Nanobody designs against a Pseudomonas LprI family protein

The target was a lysozyme inhibitor of the LprI family from Pseudomonas: MRKPETKTTWDSAHCAYAMREAAKDAVKEKYQNALATAKEYVDEGSLPKNVPAMMPPAQAAWEKFVEADCGVVGALVTGTASSTYQILCEYKHQIQRLHDLDHW

The starting nanobody, numbered sequentially along the chain: QVQLVESGGGLVRPGGSLRLSCAASGSSSGPGIMGWYRQAPGKQRELVARIIGFERIGYADSVKGRFTISRDNAKNAVYLQMNSLKPEDTAVYYCNARGSISSTEQYWGQGTQVTVSS

A model of the two together, with the target as the first chain:
Amino acid sequence: MRKPETKTTWDSAHCAYAMREAAKDAVKEKYQNALATAKEYVDEGSLPKNVPAMMPPAQAAWEKFVEADCGVVGALVTGTASSTYQILCEYKHQIQRLHDLDHW
Amino acid sequence: QVQLVESGGGLVRPGGSLRLSCAASGSSSGPGIMGWYRQAPGKQRELVARIIGFERIGYADSVKGRFTISRDNAKNAVYLQMNSLKPEDTAVYYCNARGSISSTEQYWGQGTQVTVSS
């Protein structure tokens, strides 16, 4: 029957995936709000025109870093847990990015 | 939640000076972006001055050279020194705060009236 305290690799992977996706969506929204606000401030004359132009490359570079870094983490693990370790690595980077974006 | 309280408005003759103050308080103290907007009757609210972070300052063209924004980070306060006032500066002045450029929440004070008249 059901064993609510029993966990499997499949259950852990699904939870990790869901956590990562939610965190990625939150980072995307926060980044998009920052870009929109920066453009508004340029229009109002309180921010230099080059600042919004710098934001997309910075975000893209961070995304590429996360992919590469977590690719290494996943590759250091064999078997079915490899993808879970990579996903959790990516999740941790999303959480840190949310905090770092608070300083933009 | 941040609460903003403006003070320092009043009636002054053309060429005079006023200093506006805005104190920020609340559970989310220390907003990274603070500034002043103004709204004259029948007009849209417009930016007057803004401090982003510690020292990035922007001014509306109409006030450059006459107004100076400053902040006291220890007191979570922002000030607007208004010199060489003109009748065109007559408006309600609002303090504004935002935690960062990425934040969706903005906070507004209730405004303080500035009237420049003979």
């Amino acid at each position: 029957m059901r064993k609510p305290e029993t966990k499997t690799t499949w259950d852990s992977a699904h939870c990790a995936y869901a956590m990562r996706e939610a965190a990625k969506d939150a980072v995307k929204e926060k980044y998009q709000n920052a870009l929109a606000t920066a453009k508004e401030y340029v229009d109002e004359g309180s921010l230099p025109k080059n600042v919004p132009a710098m934001m997309p490359p910075a975000q893209a570079a961070w995304e590429k870093f996360v992919e590469a870094d977590c690719g290494v983490v996943g590759a250091l693990v064999t078997g079915t847990a490899s993808s879970t370790y990579q996903i959790l690595c990516e999740y941790k980077h999303q959480i840190q990015r949310l905090h770092d974006l608070d300083h933009w | 939640q941040v609460q903003l309280v403006e003070s320092g408005g009043g009636l002054v003759r053309p060429g005079g000076s006023l200093r506006l103050s805005c104190a920020a308080s609340g559970s989310s103290s220390g907003p990274g972006i603070m500034g002043w907007y103004r709204q004259a009757p029948g007009k849209q609210r417009e930016l007057v001055a803004r401090i982003i972070g510690f020292e990035r300052i922007g001014y509306a063209d109409s006030v450059k050279g006459r107004f100076t924004i400053s902040r006291d980070n220890a007191k979570n306060a922002v000030y607007l020194q208004m010199n060489s006032l003109k009748p065109e500066d007559t408006a309600v002045y609002y303090c504004n705060a935002r935690g960062s450029i990425s934040s969706t929440e903005q906070y507004w004070g209730q405004g303080t009236q500035v009237t420049v008249s003979s």

All structures and the effects of all replacements were inferred from computed predictions, and none was measured.

1. According to the prediction, the I101F variant bound the target far better than the starting design. In the binder's CDR3, Ile101 had rested against the target's helical Ala34, Thr37 and Ala38 and its terminal Trp104. Phenylalanine kept those contacts, reached the target's Tyr41 and Leu47, and added a backbone hydrogen bond with Ala34. It probably fitted this largely hydrophobic pocket better than the β-branched isoleucine. The variant became the parent, the design on which further replacements were made.

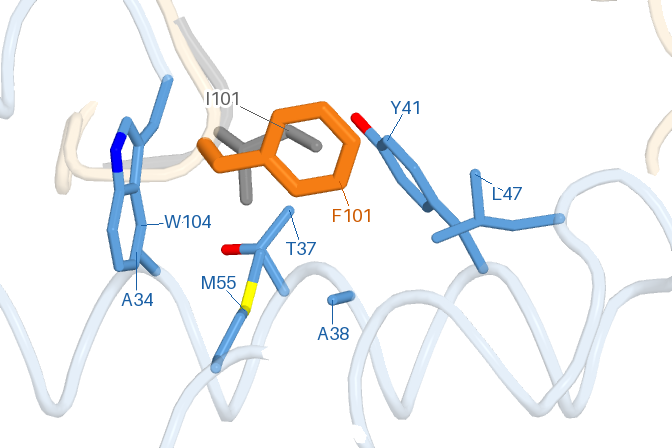
I101F among the target's Ala34, Thr37, Tyr41, Leu47 and Trp104, with the old side chain gray, the new one orange and target residues blue. In every panel, a dashed line is a polar contact in that particular model; the text counts only contacts that most of the models share.

2. Versus the parent, the I52L variant was predicted to be a much weaker binder. Ile52 in CDR2 had lain against the target's Tyr41, whereas leucine found no lasting contact. The binder's Arg50 and Arg56 also lost their packing on the target's Ser46 and Pro48, and new polar contacts elsewhere did not compensate. Moving one methyl branch apparently unsettled CDR2 in this setting. The parent was kept.

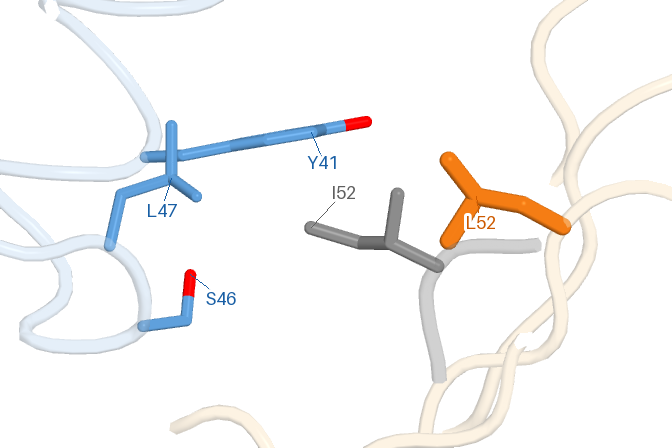
I52L beside the target's Tyr41, Ser46 and Leu47.

3. In the structural model, F54Y, G58A, R98K and F101L together increased binding. Ala58 in CDR2 gave a methyl group to the target's Ser46, which glycine had only grazed, while position 54 stayed off the interface. In CDR3, Lys98 still lay on the target's Thr37 but lacked arginine's hydrogen bond to Tyr41. Leu101 held the pocket without reaching the target's Ala38 or Leu47. The contacts did not readily explain the gain, and no single replacement could be credited. All four were carried forward.

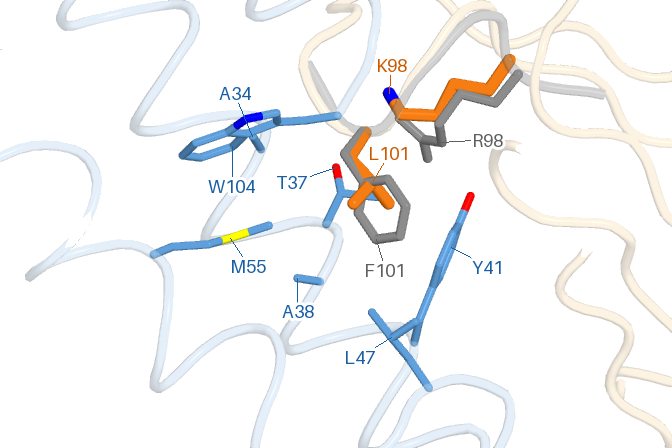
F101L and R98K with the target's Ala34, Thr37, Tyr41 and Trp104.

4. Introducing I33F, R50G, Y54I and S102Y greatly decreased predicted affinity. The model could no longer place the binder reliably, so only the old contacts offered clues. Glycine removed the side chain of Arg50, which had formed a salt bridge with the target's Glu44 and a hydrogen bond to Ser46. Aromatic rings replaced Ile33, next to the target's Tyr41, and the small Ser102, which had bonded to the backbone of the target's Leu101. Lost charge pairing and crowding were both plausible causes. The parent stood.

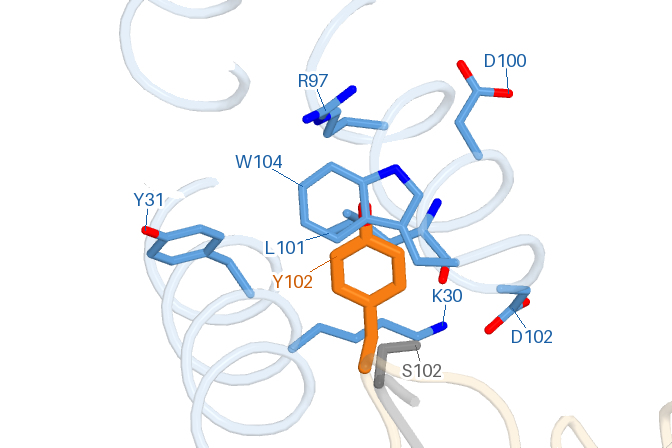
S102Y laid onto the parent's pose, near the target's Lys30, Leu101 and Trp104.

5. The modelled effect of G99K, S100N, L101F and T104P, all in CDR3, was improved engagement of the target. Asn100 added a hydrogen bond to the backbone of the target's Asp102, where serine had only packed. Phe101 recovered the contacts with the target's Ala38 and Leu47 and the backbone bond with Ala34. Lys99 made no lasting contact, and Pro104 merely brushed the target's Asn33, although proline may have stiffened the loop. Their separate contributions were unresolved, and the whole set entered the new parent.

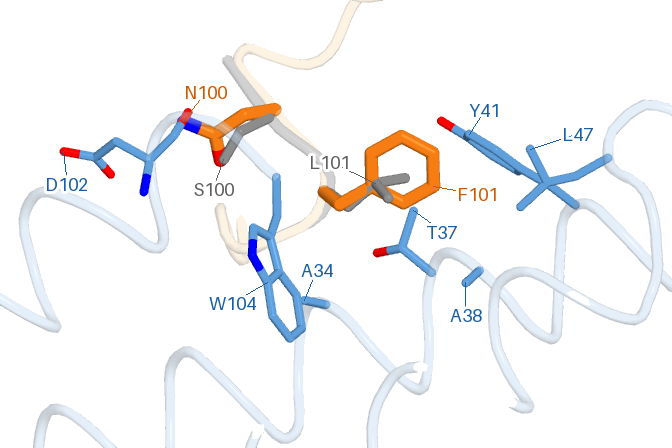
L101F and S100N with the target's Ala34, Tyr41, Leu47, Asp102 and Trp104.

6. F101Y was predicted to destabilize the complex. Tyrosine stayed in the pocket but lost phenylalanine's contact with the target's Leu47 and its backbone hydrogen bonds with Ala34 and Trp104. The binder's Arg50 and Arg56 also slipped off the target's Ser46 and Pro48. A hydroxyl is costly to bury without a partner, and here it probably displaced the ring and its backbone. Phe101 was retained.

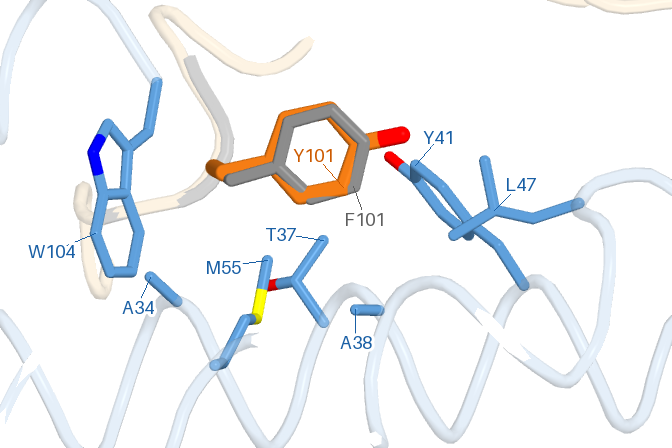
F101Y among the target's Ala34, Tyr41, Leu47, Met55 and Trp104.

7. According to the prediction, the variant with R50K, N100K, F101Y and S102G bound far worse than the parent. No dependable arrangement of the complex emerged. Besides including the unfavorable tyrosine, it removed the Asn100 and Ser102 side chains that had bonded to the target's backbone at Asp102 and Leu101. Lysine preserved the charge at position 50 but offered fewer hydrogen-bonding groups than arginine. These costs may have accumulated, and the variant was dropped.

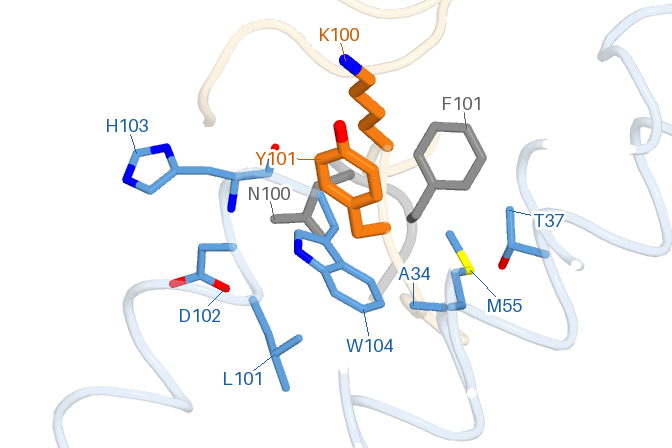
F101Y and N100K laid onto the parent's pose, with the target's Ala34, Thr37, Asp102 and Trp104.

8. Against the parent, the variant with R50I, R56D, K98R and S102G was probably a much weaker binder. Its position on the target was uncertain. Isoleucine could not replace Arg50's salt bridge to the target's Glu44, and aspartate put a short, negative side chain where Arg56 had lain on the target's Pro48. Gly102 lacked serine's hydroxyl. Arg98 had been accommodated in earlier designs and seemed the least likely cause. Nothing was carried forward.

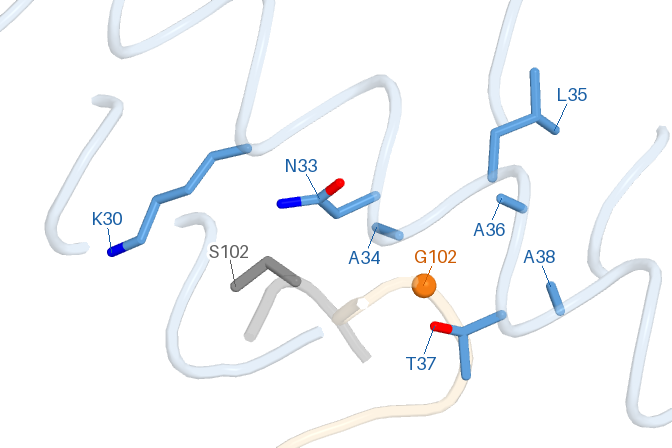
S102G laid onto the parent's pose, beside the target's Lys30, Asn33 and Ala34.

9. In the structural model, I33F, R50K, R56K and P104F decreased binding. Lys50 kept the salt bridge with the target's Glu44 and the contact with Tyr41, but lost arginine's hold on Ser46. Phe33 still met the target's Tyr41, Lys56 touched its Leu47 and Pro48, and Phe104 gained its Glu29 and Asn33. The binder's Phe101, however, lost its backbone bond with Ala34. The extra packing apparently did not repay the missing hydrogen bonds, and the parent remained.

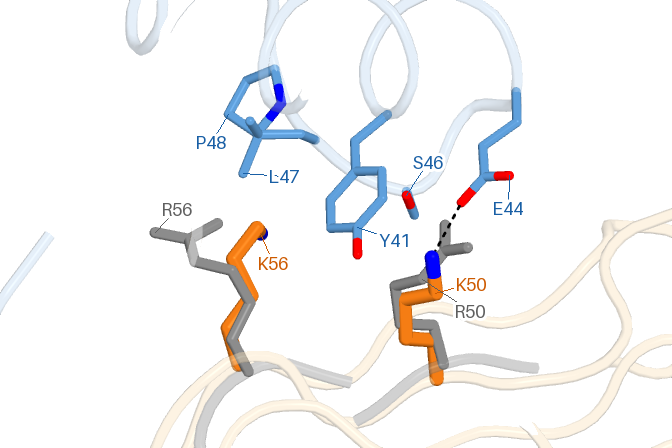
R50K and R56K with the target's Tyr41, Glu44, Ser46, Leu47 and Pro48.

10. Introducing R50A, I52V, N100Q and F101G sharply lowered predicted affinity. The model settled on no trustworthy complex. Glycine left nothing to fill the pocket Phe101 had occupied, and alanine could not pair with the target's Glu44. Valine shortened a side chain that had touched the target's Tyr41, while glutamine lengthened the one bonded to its Asp102. Stripping both the hydrophobic and the charged anchor was the likeliest explanation. The variant was discarded.

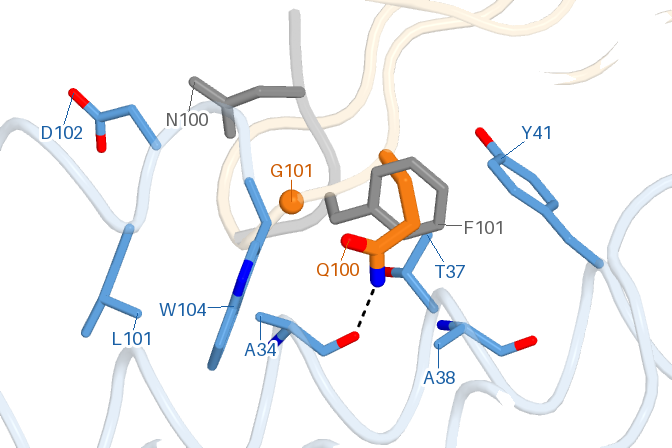
F101G and N100Q with the target's Ala34, Thr37, Tyr41, Asp102 and Trp104.

11. The computed effect of R56W, A58N, N100Y and S102W was greatly reduced engagement. The binding mode was left unresolved, even with the binder's Arg50 and Phe101 intact. Large rings replaced the compact polar residues on either side of Phe101, which had bonded to the target's backbone. In CDR2, tryptophan and asparagine altered the residues facing the target's Pro48 and Ser46. The added bulk may have prevented a close approach. The parent was kept.

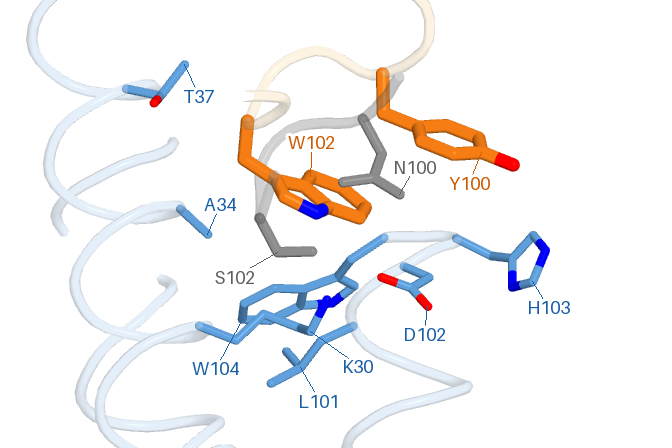
S102W and N100Y near the target's Lys30, Leu101, Asp102 and Trp104.

12. Together, I33L, R50F, F101Y and S102R were predicted to destabilize the complex severely. No credible placement was found. Phenylalanine at position 50 offered the target's Glu44 no charge, and Tyr101 had already been unfavorable alone. Arg102 put a long, positive side chain where serine had fitted against the target's Lys30, inviting crowding and repulsion. The part played by Leu33 in CDR1 could not be separated. None was adopted.

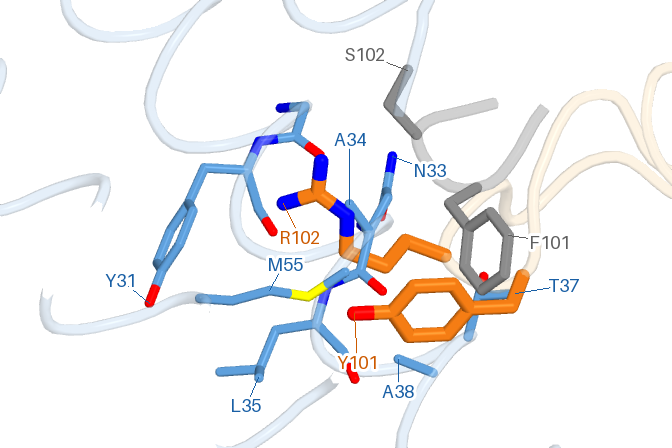
F101Y and S102R laid onto the parent's pose, with the target's Lys30, Asn33, Ala34 and Thr37.

13. According to the prediction, the variant with R56Q, S102G, S103R and P104G bound far worse. Its location on the target was again poorly defined. The binder's Ser103 and Pro104 had only skimmed the target's Asn33, but Ser102 had bonded to both Asn33 and the backbone of the target's Leu101. The new glycines may have loosened CDR3 just beyond Phe101, while Gln56 changed the residue resting on the target's Pro48. The parent stood.

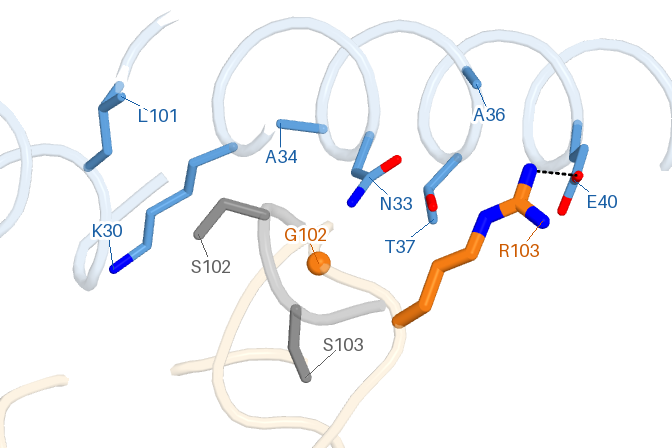
S102G and S103R beside the target's Lys30, Asn33, Thr37 and Leu101.

14. Versus the parent, the variant with R50T, K98N, F101L and S103N was expected to be a much weaker binder. The model gave no reliable complex. Threonine was short and uncharged where Arg50 had reached the target's Glu44 and Ser46, and asparagine lacked the long aliphatic stem Lys98 could lay on Thr37. Leu101 had been tolerated before and position 103 was peripheral, so suspicion fell mainly on the first two replacements. The variant was set aside.

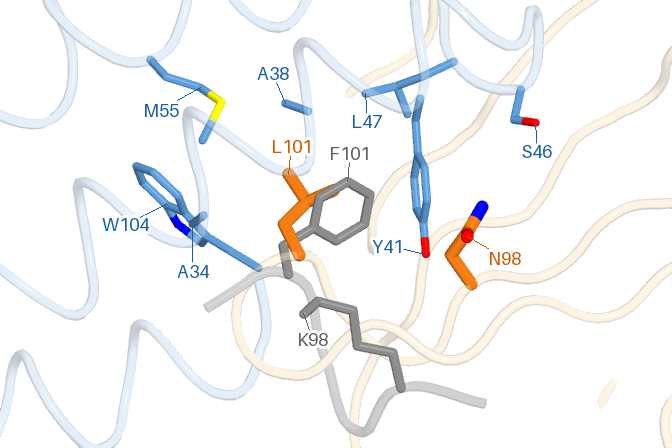
F101L and K98N with the target's Ala34, Tyr41, Leu47 and Trp104.

15. In the structural model, I57P, K98R, N100S and Q106K decreased binding. Arg98 gained hydrogen bonds to the target's Thr37 and Tyr41, and both it and Lys106 formed salt bridges with Glu40. Ser100 preserved the bond to the target's Asp102 backbone. Pro57 made no lasting contact, but the neighboring Arg56 left the target's Pro48, so proline may have distorted CDR2. The contacts otherwise explained the decline poorly, and the parent was retained.

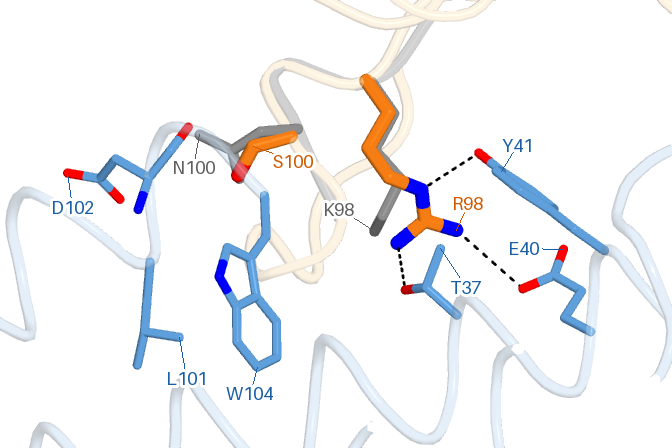
K98R and N100S with the target's Thr37, Glu40, Tyr41 and Asp102.

16. Introducing F101L alone left predicted affinity about unchanged. Leucine gave up the target's Ala38 and Leu47 and the backbone bond with Ala34, yet still packed on Ala34, Thr37, Tyr41 and Trp104 and kept the backbone bonds to Thr37 and Trp104. The pocket therefore seemed not to require an aromatic ring, and the gain in variant 5 probably owed more to the other replacements. Phe101 stayed in the parent.

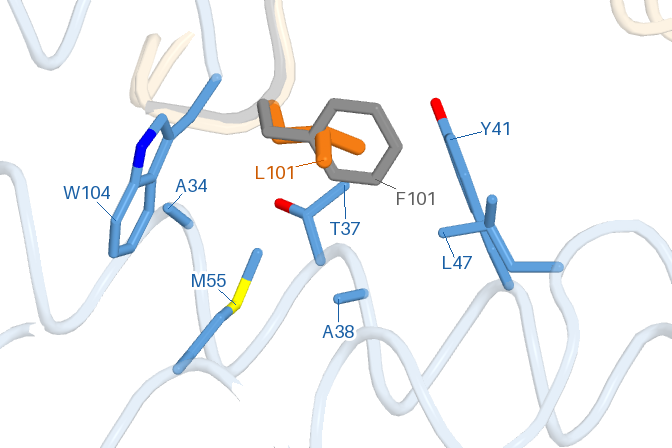
F101L among the target's Ala34, Thr37, Ala38, Tyr41, Leu47 and Trp104.

17. The modelled effect of I33L, R50K, I52L and S103Y was reduced engagement. As in variant 9, Lys50 paired with the target's Glu44 but lost Ser46. Leu33 still touched the target's Tyr41, and Leu52 now reached its Tyr41, Ser46 and Leu47, so leucine's detachment in variant 2 depended on context. Tyr103 found no stable partner, and the binder's Ser102 stopped packing on the target's Leu101. The lost Ser46 bond was a plausible but unisolated cause. The parent remained.

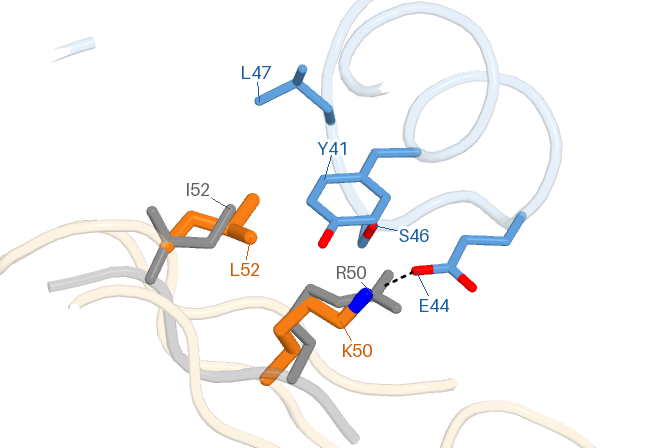
R50K and I52L with the target's Tyr41, Glu44, Ser46 and Leu47.

18. R50N, I52L, A58G and N100L were predicted to destabilize the complex greatly. The binder could not be positioned with confidence. Asn50 lacked the charge to pair with the target's Glu44, Gly58 removed the methyl group facing Ser46, and Leu52 had already been costly alone. The side chain of Leu100 could not hydrogen-bond to the target's Asp102 backbone. CDR2 and CDR3 were probably both weakened, and the variant was dropped.

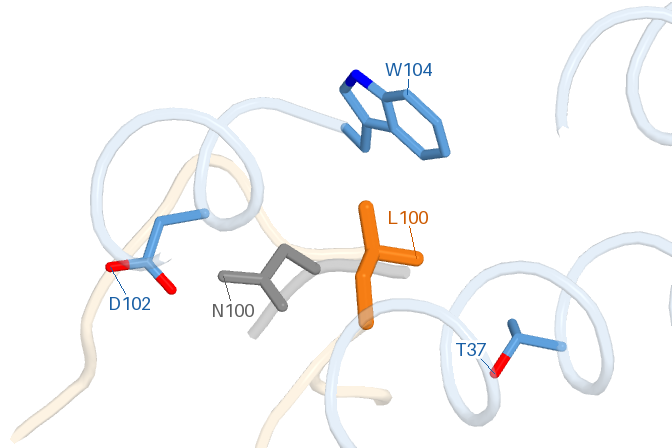
N100L laid onto the parent's pose, near the target's Thr37, Asp102 and Trp104.

The best design was variant 5, carrying F54Y, G58A, R98K, G99K, S100N, I101F and T104P. It had a confidently modelled interface and was predicted to bind far better than the starting design: QVQLVESGGGLVRPGGSLRLSCAASGSSSGPGIMGWYRQAPGKQRELVARIIGYERIAYADSVKGRFTISRDNAKNAVYLQMNSLKPEDTAVYYCNAKKNFSSPEQYWGQGTQVTVSS

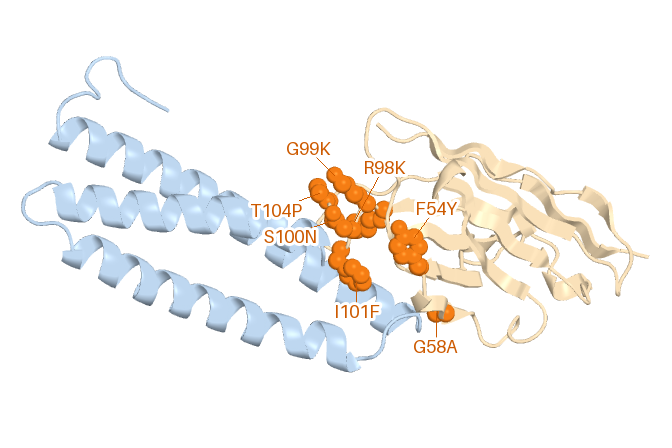
The final complex, with the target pale blue, the binder pale orange and side chains that differ from the start shown as orange spheres.

The predictions favored a hydrophobic anchor at binder position 101, seated among the target's Ala34, Thr37, Tyr41 and Trp104. Phenylalanine and leucine served about equally, while isoleucine and tyrosine did less well. Small polar neighbors suited the target's backbone at Leu101 and Asp102: asparagine or serine at binder position 100 and serine at 102.

They also favored Arg50, which engaged the target's Tyr41, Glu44 and Ser46 at once. Every variant that replaced Arg50 or Ser102 fared worse, although neither was changed alone. Around Arg50, the best design set Ile33 and Ile52 on the target's Tyr41, framework Tyr37 on Glu44, Ala58 on Ser46 and Arg56 on Pro48, with Lys98 on Thr37. Among these, only Ile52 had the support of an isolated replacement.

The changes to avoid, on these predictions, were an uncharged residue at position 50, leucine at 52, tyrosine or glycine at 101, bulk at 100 or 102, and glycine at 102, with the caution that most were seen only in combination. Variants that added peripheral packing or salt bridges to the target's Glu40 did not improve on their parents.